Nanobody design against chorismate mutase from Methanomicrobia

Target sequence: MSLEHIRMDIARVDDDIIRLLARRMELAELVLKEKKRLGLPINDDRQNALVLKRAMEKATELNVDTAAVREVFSILIRMSIDRQHEMSGEGNL

Starting nanobody, numbered sequentially rather than by an antibody scheme: DVQLVESGGGLVQPGGSLRLSCAASESFIIFSTLAWYRQGPGEQRELVAVIFSLGRTKYADSVKGRFTISRDNAKNMVYLLMSNLRPEDTAVYYCNRLGGEPWGQGTQVTVSS

The two are predicted to dock like this:
Amino acid sequence: MSLEHIRMDIARVDDDIIRLLARRMELAELVLKEKKRLGLPINDDRQNALVLKRAMEKATELNVDTAAVREVFSILIRMSIDRQHEMSGEGNL
Amino acid sequence: DVQLVESGGGLVQPGGSLRLSCAASESFIIFSTLAWYRQGPGEQRELVAVIFSLGRTKYADSVKGRFTISRDNAKNMVYLLMSNLRPEDTAVYYCNRLGGEPWGQGTQVTVSS
């Protein structure tokens, strides 16, 4: 397999990653709607810890660097929380 | 809930500067939207500055250009750098997670000639 073919495959993987990120953000919006219906706070420390734990366990199973995966999922959680706060109107000045 | 402790208040002359600090008791503040509030004499507590988890900031019009909110996630700290202080900035300043409870004791800032 040529270097050029490998780079094309990486680009396809990158596209899939971005599509999954977009889907994850759509789900963050649905989560906000449900939190509002149930009267729950946007930030949920216990849930954030569970998401990180599951991601690190999956990284271990797939032989991916767990510290790196933790950093990626930390960013994903922060994106979701910020999106929910922006949509809720909390923090508007 | 995360405990947040304010410090760094004091007496300062108009035009002076102060840096307020807010220490968190828990390591999960990285995921929080954090804010500074203030309450002047006989007034309701008002939102002054917000810093989102990824670092975007927002400010009340009355403090734009004079106050800077920042965070140090490694140290679990939030700061408010206040410059060009005015007598109307006199208040007890509180740090909290956006929408959070309970409130700490706050830190008194007094701007007086």

All structures here were computed, and the binding outcomes were inferred from those models rather than measured.

1. Thr33Gln, in the nanobody's CDR1, left predicted binding essentially unchanged. Thr33 had rested against the target's helical His85 and hydrogen-bonded to it. The longer glutamine kept both interactions and also reached target Asp82 with a hydrogen bond. Around it, nanobody Ser53 gained a hydrogen bond to Asp82 but lost one to target Arg78, Ser32 lost its bond to target Asn43, and Phe52 came away from His85. These gains and losses may have cancelled, and the starting design remained the running best.

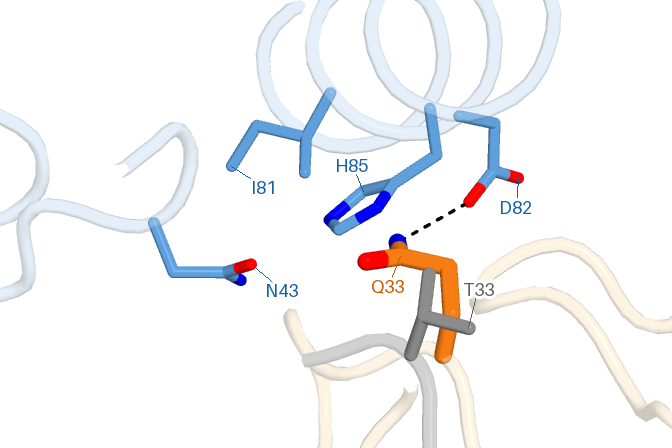
Thr33Gln with target Asn43, Ile81, Asp82 and His85, showing the old side chain in gray, the new one in orange and the target's residues in blue. These views use one predicted model apiece and draw its polar contacts as dashes; some don't hold up in repeat predictions, and the text doesn't count them.

2. Ser53Ala, in CDR2, was expected to enhance affinity. The serine had lain against target Arg78 and hydrogen-bonded to it, while its backbone bonded to both Arg78 and Asp82. Alanine gave up the hydrogen bonds to Arg78 but kept the close contact with it and the backbone bond to Asp82. A hydroxyl must shed water to enter an interface, and this one may not have repaid that cost, whereas a methyl group can sit comfortably beside the hydrocarbon part of an arginine. The variant became the running best.

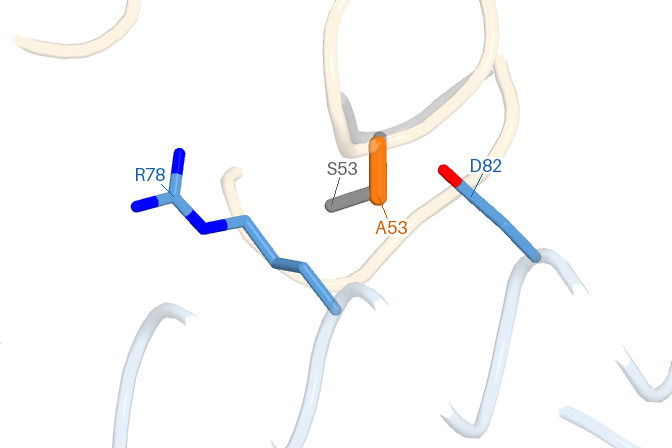
Ser53Ala with target Arg78 and Asp82.

3. Phe31Leu, in CDR1, made the modelled interaction weaker. The phenylalanine ring had spanned a helical patch formed by target Asn48, Leu52, Ser74, Ile77 and Arg78. Leucine covered most of that patch but fell short of Leu52. Elsewhere, nanobody Thr33 exchanged its hydrogen bond to target His85 for one to Asp82, and Lys58 lost a hydrogen bond to target Asn92. The smaller hydrophobic surface could have contributed, although its effect could not be separated from those shifts. Phe31 was kept.

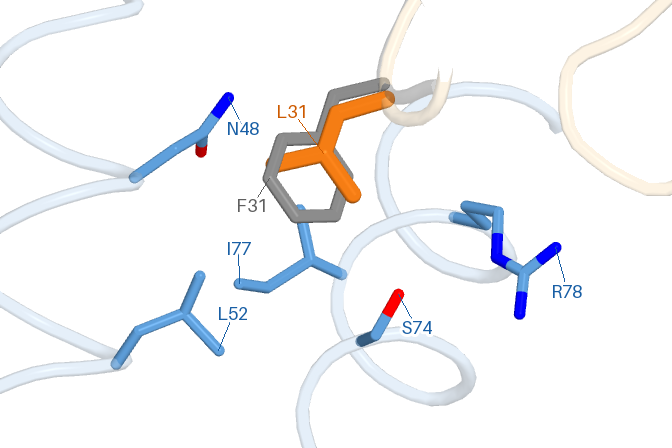
Phe31Leu with target Asn48, Leu52, Ser74, Ile77 and Arg78.

4. Ile30Val, in CDR1, was predicted to be tolerated, with no clear gain. In the running best, Ile30 only grazed target Ser74 and Arg78. Valine, shorter by one carbon, settled against Arg78, and the hydrogen bond between nanobody Lys58 and target Asn92 disappeared without an evident penalty. Position 30 seemed to lie at the rim of the interface, where either branched hydrophobic side chain would serve. The substitution was not carried forward.

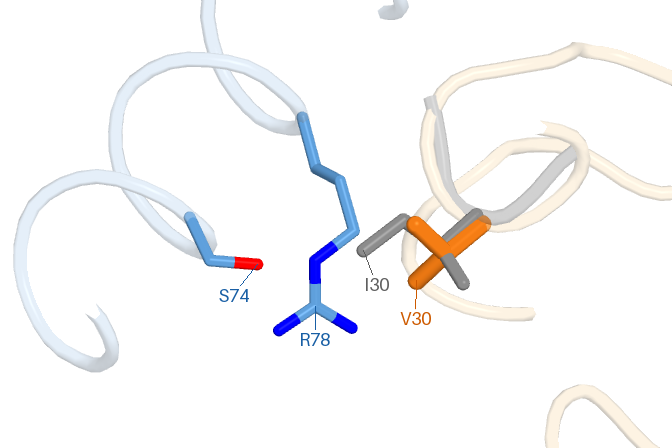
Ile30Val with target Ser74 and Arg78.

5. Leu54Phe, in CDR2, was expected to reduce affinity sharply. Leu54 had nestled against target Arg78 and Met79, with its backbone hydrogen-bonded to Asp82. Phenylalanine retained all of this and extended to target Ile75, so the contacts alone did not explain the loss. One possibility is that a rigid, flat ring fitted this stretch of helix less comfortably than the smaller leucine. The running best kept Leu54.

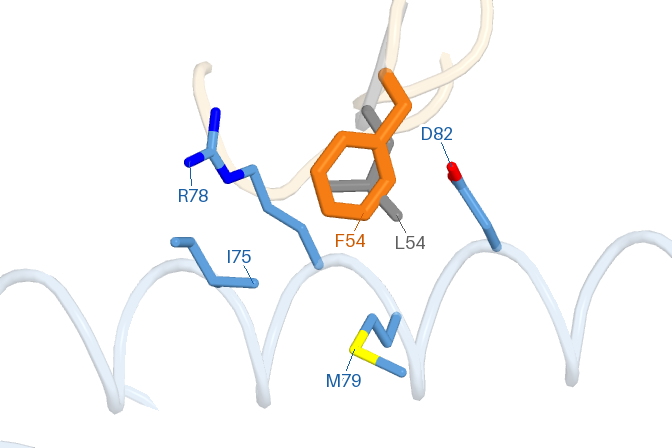
Leu54Phe with target Ile75, Arg78, Met79 and Asp82.

6. Thr33Val, in CDR1, greatly improved predicted binding. Valine has nearly the shape of threonine, with a methyl group in place of the hydroxyl, so it stayed against target His85 while giving up the hydrogen bond. Nanobody Phe52 gained contact with target Glu86, and the backbone of Leu98 in CDR3 formed a hydrogen bond to target Asn43. The result suggested that a compact nonpolar group suited the surface of His85 better than a polar one, perhaps also letting the neighboring loops settle closer. This variant, carrying both Ala53 and Val33, became the running best.

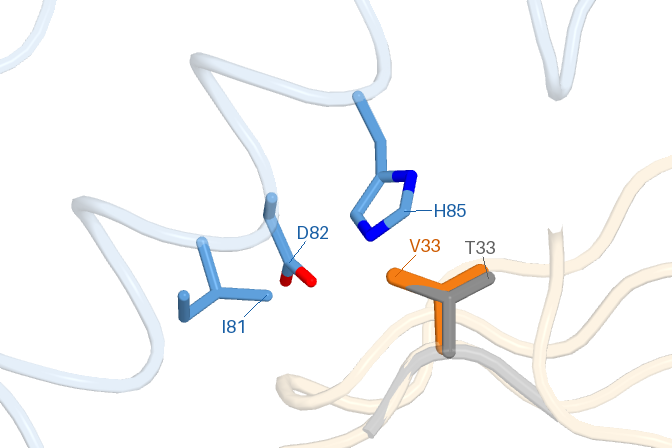
Thr33Val with target Ile81, Asp82 and His85.

7. Tyr59Gly, at the end of CDR2, made no appreciable difference to predicted binding. The tyrosine had only brushed Leu93, the last residue of the target's C-terminal tail, and the same was true of glycine. Since the whole aromatic side chain could be removed, it probably contributed little to the interface, though this said nothing about its value to the nanobody's own fold. Tyr59 stayed in the running best.

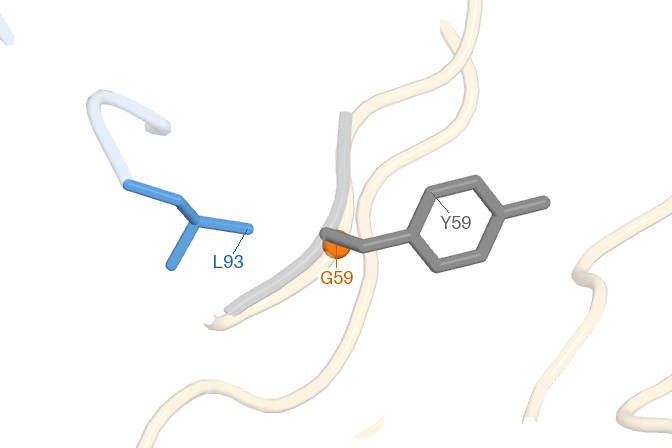
Tyr59Gly with target Leu93.

8. Leu54Phe, this time alongside Val33, was predicted to be damaging. As before, the ring added contact with target Ile75 while preserving leucine's contacts with Arg78 and Met79 and the backbone hydrogen bond to Asp82. The loss was smaller than in variant 5, and again no broken contact accounted for it. The same direction in both backgrounds strengthened the inference that leucine was the better fit, and it was retained.

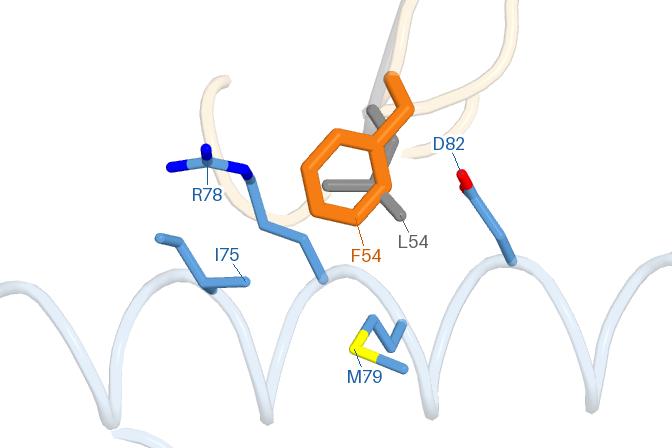
Leu54Phe in the Val33 background, with target Ile75, Arg78, Met79 and Asp82.

9. Val33Trp, in CDR1, left the modelled interaction far weaker. Where valine had touched only target His85, tryptophan spread across Asp82, His85 and Glu86 and hydrogen-bonded to Asp82. However, nanobody Ile30 lost its contact with target Arg78, and Leu98 lost its contact with His85. The bulky indole probably wedged itself into a space suited to a small residue, displacing its neighbors from the target. Val33 was kept.

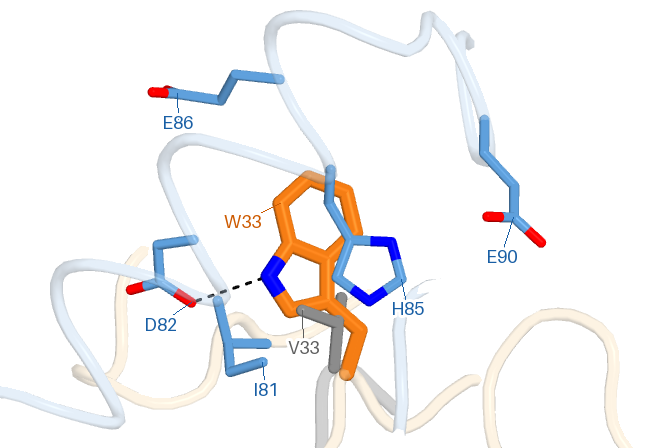
Val33Trp with target Ile81, Asp82, His85, Glu86 and Glu90.

10. Phe28Ser, in CDR1, was expected to have little effect on affinity. Although Phe28 had touched target Ala49 in the starting design, it made no consistent contact in the running best, and neither did serine. The backbone hydrogen bond from nanobody Leu98 to target Asn43 was lost, apparently at little cost. An exchange of a large aromatic for a small polar residue with so little effect suggested that this position lay outside the working interface. The running best did not change.

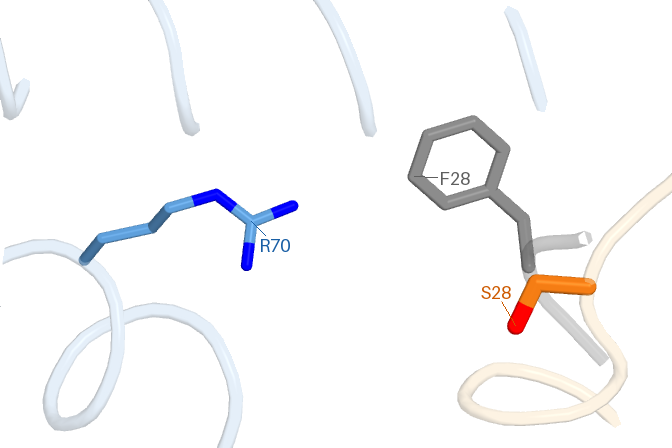
Phe28Ser with target Arg70.

11. Phe31Leu, this time alongside Val33, left predicted binding about the same. Leucine again lost touch with target Leu52 while holding on to Asn48, Ser74, Ile77 and Arg78. Unlike in variant 3, no contacts shifted elsewhere. The earlier penalty may therefore have owed something to the rearranged hydrogen bonds, or the improved interface may have been better able to absorb a smaller side chain. Leucine offered no advantage in either setting, and Phe31 remained.

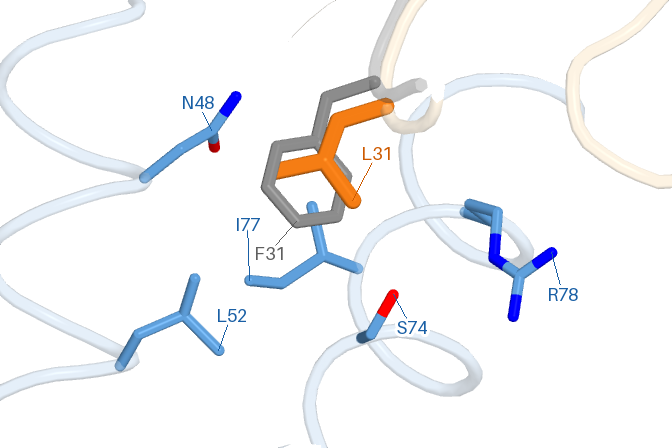
Phe31Leu in the Val33 background, with target Asn48, Leu52, Ser74, Ile77 and Arg78.

12. Gly100Ser, in CDR3, was predicted to be tolerated but brought no benefit. Glycine had made no lasting contact with the target. Serine hydrogen-bonded to the target's loop residue Asn43, while the backbone of nanobody Leu98 lost its bond to that same residue. Asn43 thus seemed to trade one partner for another, which would explain the even result. The substitution was not adopted.

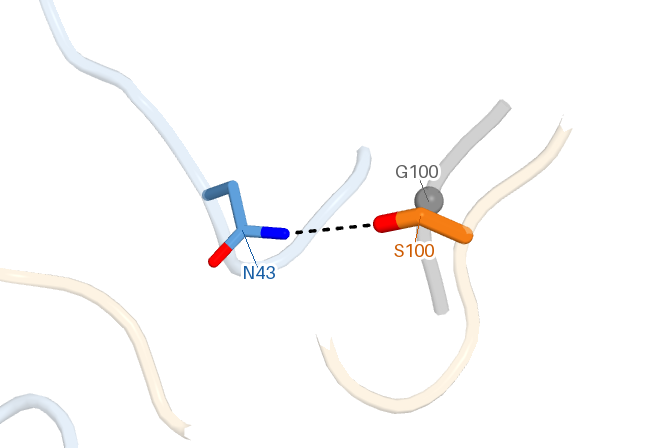
Gly100Ser with target Asn43.

13. Ile30Val, this time alongside Val33, left the modelled interaction neither clearly stronger nor weaker. Here isoleucine lay against target Arg78, while valine only skimmed Ser74 and Arg78, the reverse of the pattern in variant 4. Because the contact came and went without changing either outcome, it was probably of minor importance. The running best kept Ile30.

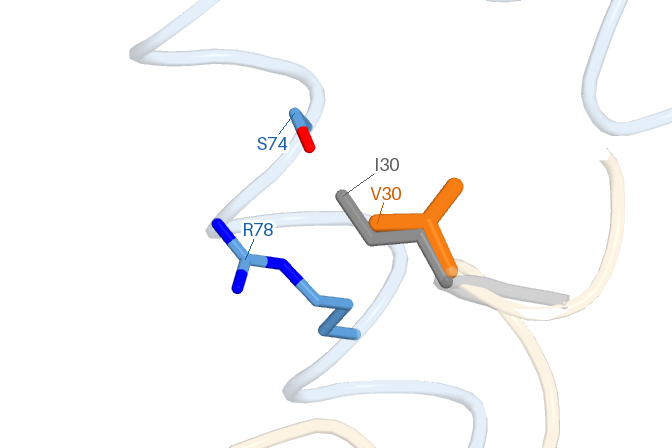
Ile30Val in the Val33 background, with target Ser74 and Arg78.

14. Ala53Asp, in CDR2, greatly reduced predicted binding. Aspartate preserved alanine's contact with target Arg78 and its backbone hydrogen bond to Asp82, and it added both a salt bridge and a backbone hydrogen bond to Arg78. Those additions looked favorable, but they also brought a negative charge close to Asp82. Repulsion, together with the cost of stripping water from a carboxylate, plausibly outweighed the salt bridge. This agreed with the earlier preference for alanine over serine, and Ala53 stayed.

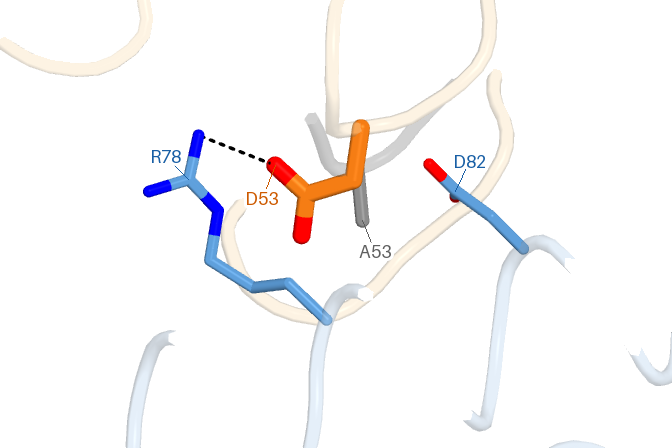
Ala53Asp with target Arg78 and Asp82.

15. Lys58Phe, in CDR2, was predicted to be severely damaging. Lysine had made only glancing contact with Gly91, Asn92 and Leu93 in the target's tail. With phenylalanine, the nanobody could not be placed reliably on the target, so there were no trustworthy new contacts to compare. A flexible, charged side chain may suit this largely acidic end of the target better than an aromatic ring, but the cause remained uncertain. Lys58 was retained.

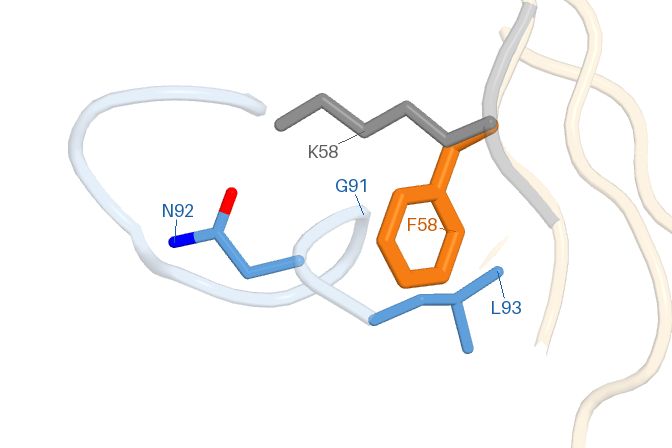
Lys58Phe laid onto the earlier design's pose, with target Gly91, Asn92 and Leu93.

16. Val33Gln, in CDR1, was expected to reduce affinity substantially. Glutamine kept valine's contact with target His85 and added hydrogen bonds to Asn43, Asp82 and His85. The backbone of nanobody Phe31 gained a bond to Asn43, while that of Leu98 lost one. The outcome was consistent with variant 1, where glutamine had merely matched threonine, a residue that valine later far surpassed. Hydrogen bonds at this position apparently could not make up for the loss of a small nonpolar side chain, and Val33 was kept.

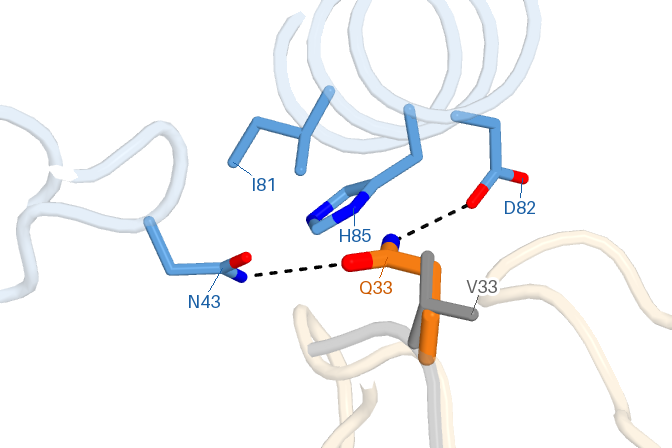
Val33Gln with target Asn43, Ile81, Asp82 and His85.

The best design overall was variant 6, which carried Ser53Ala and Thr33Val. Its predicted binding was much stronger than that of the starting nanobody, and its interface was modelled with confidence.

Final sequence: DVQLVESGGGLVQPGGSLRLSCAASESFIIFSVLAWYRQGPGEQRELVAVIFALGRTKYADSVKGRFTISRDNAKNMVYLLMSNLRPEDTAVYYCNRLGGEPWGQGTQVTVSS

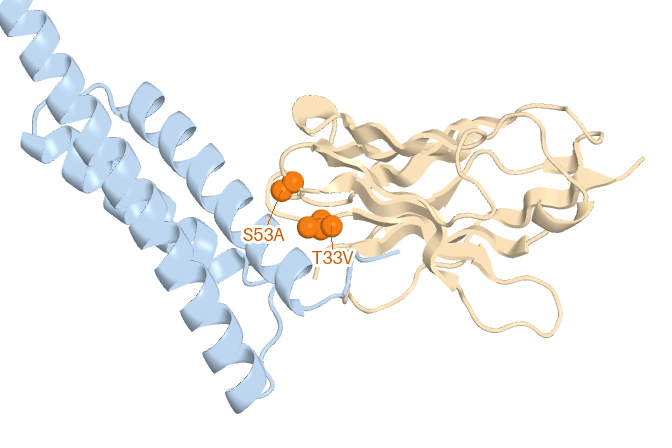
The whole final complex, with the target in pale blue, the nanobody in pale orange and the side chains that differ from the start as orange spheres.

On this target, the predictions favored a binder that covered the helical face from Ser74 to Glu86 with closely fitting nonpolar side chains. The clearest preferences were for a small hydrophobic residue at nanobody position 33, valine against target His85, and for alanine at 53, beside target Arg78 and Asp82. Leucine was preferred to phenylalanine at 54, against target Arg78 and Met79. Position 31 covered the patch between the target's helices, where phenylalanine was the safer choice and leucine was tolerated only alongside Val33. Lysine was worth keeping at 58, despite its light contact.

The rest of the modelled interface was never varied, so its requirements are less certain. Nanobody Phe52 lay against target Asp82 and Glu86, while Arg56 and Arg97 formed salt bridges with target Glu86 and Asp45, respectively. Leu98 met target His85, Glu90 and Gly91, and Val50 and Leu47 touched the target's tail. Nanobody positions 28, 30, 59 and 100 accepted the substitutions tried without benefiting from them.

The predictions argued against polar or bulky residues at 33, a hydroxyl or especially a negative charge at 53, and phenylalanine at 54 or 58. Although much of this target surface is charged or polar, added hydrogen bonds and an added salt bridge did not improve predicted binding, and both gains came from replacing a hydroxyl-bearing side chain with a small nonpolar one.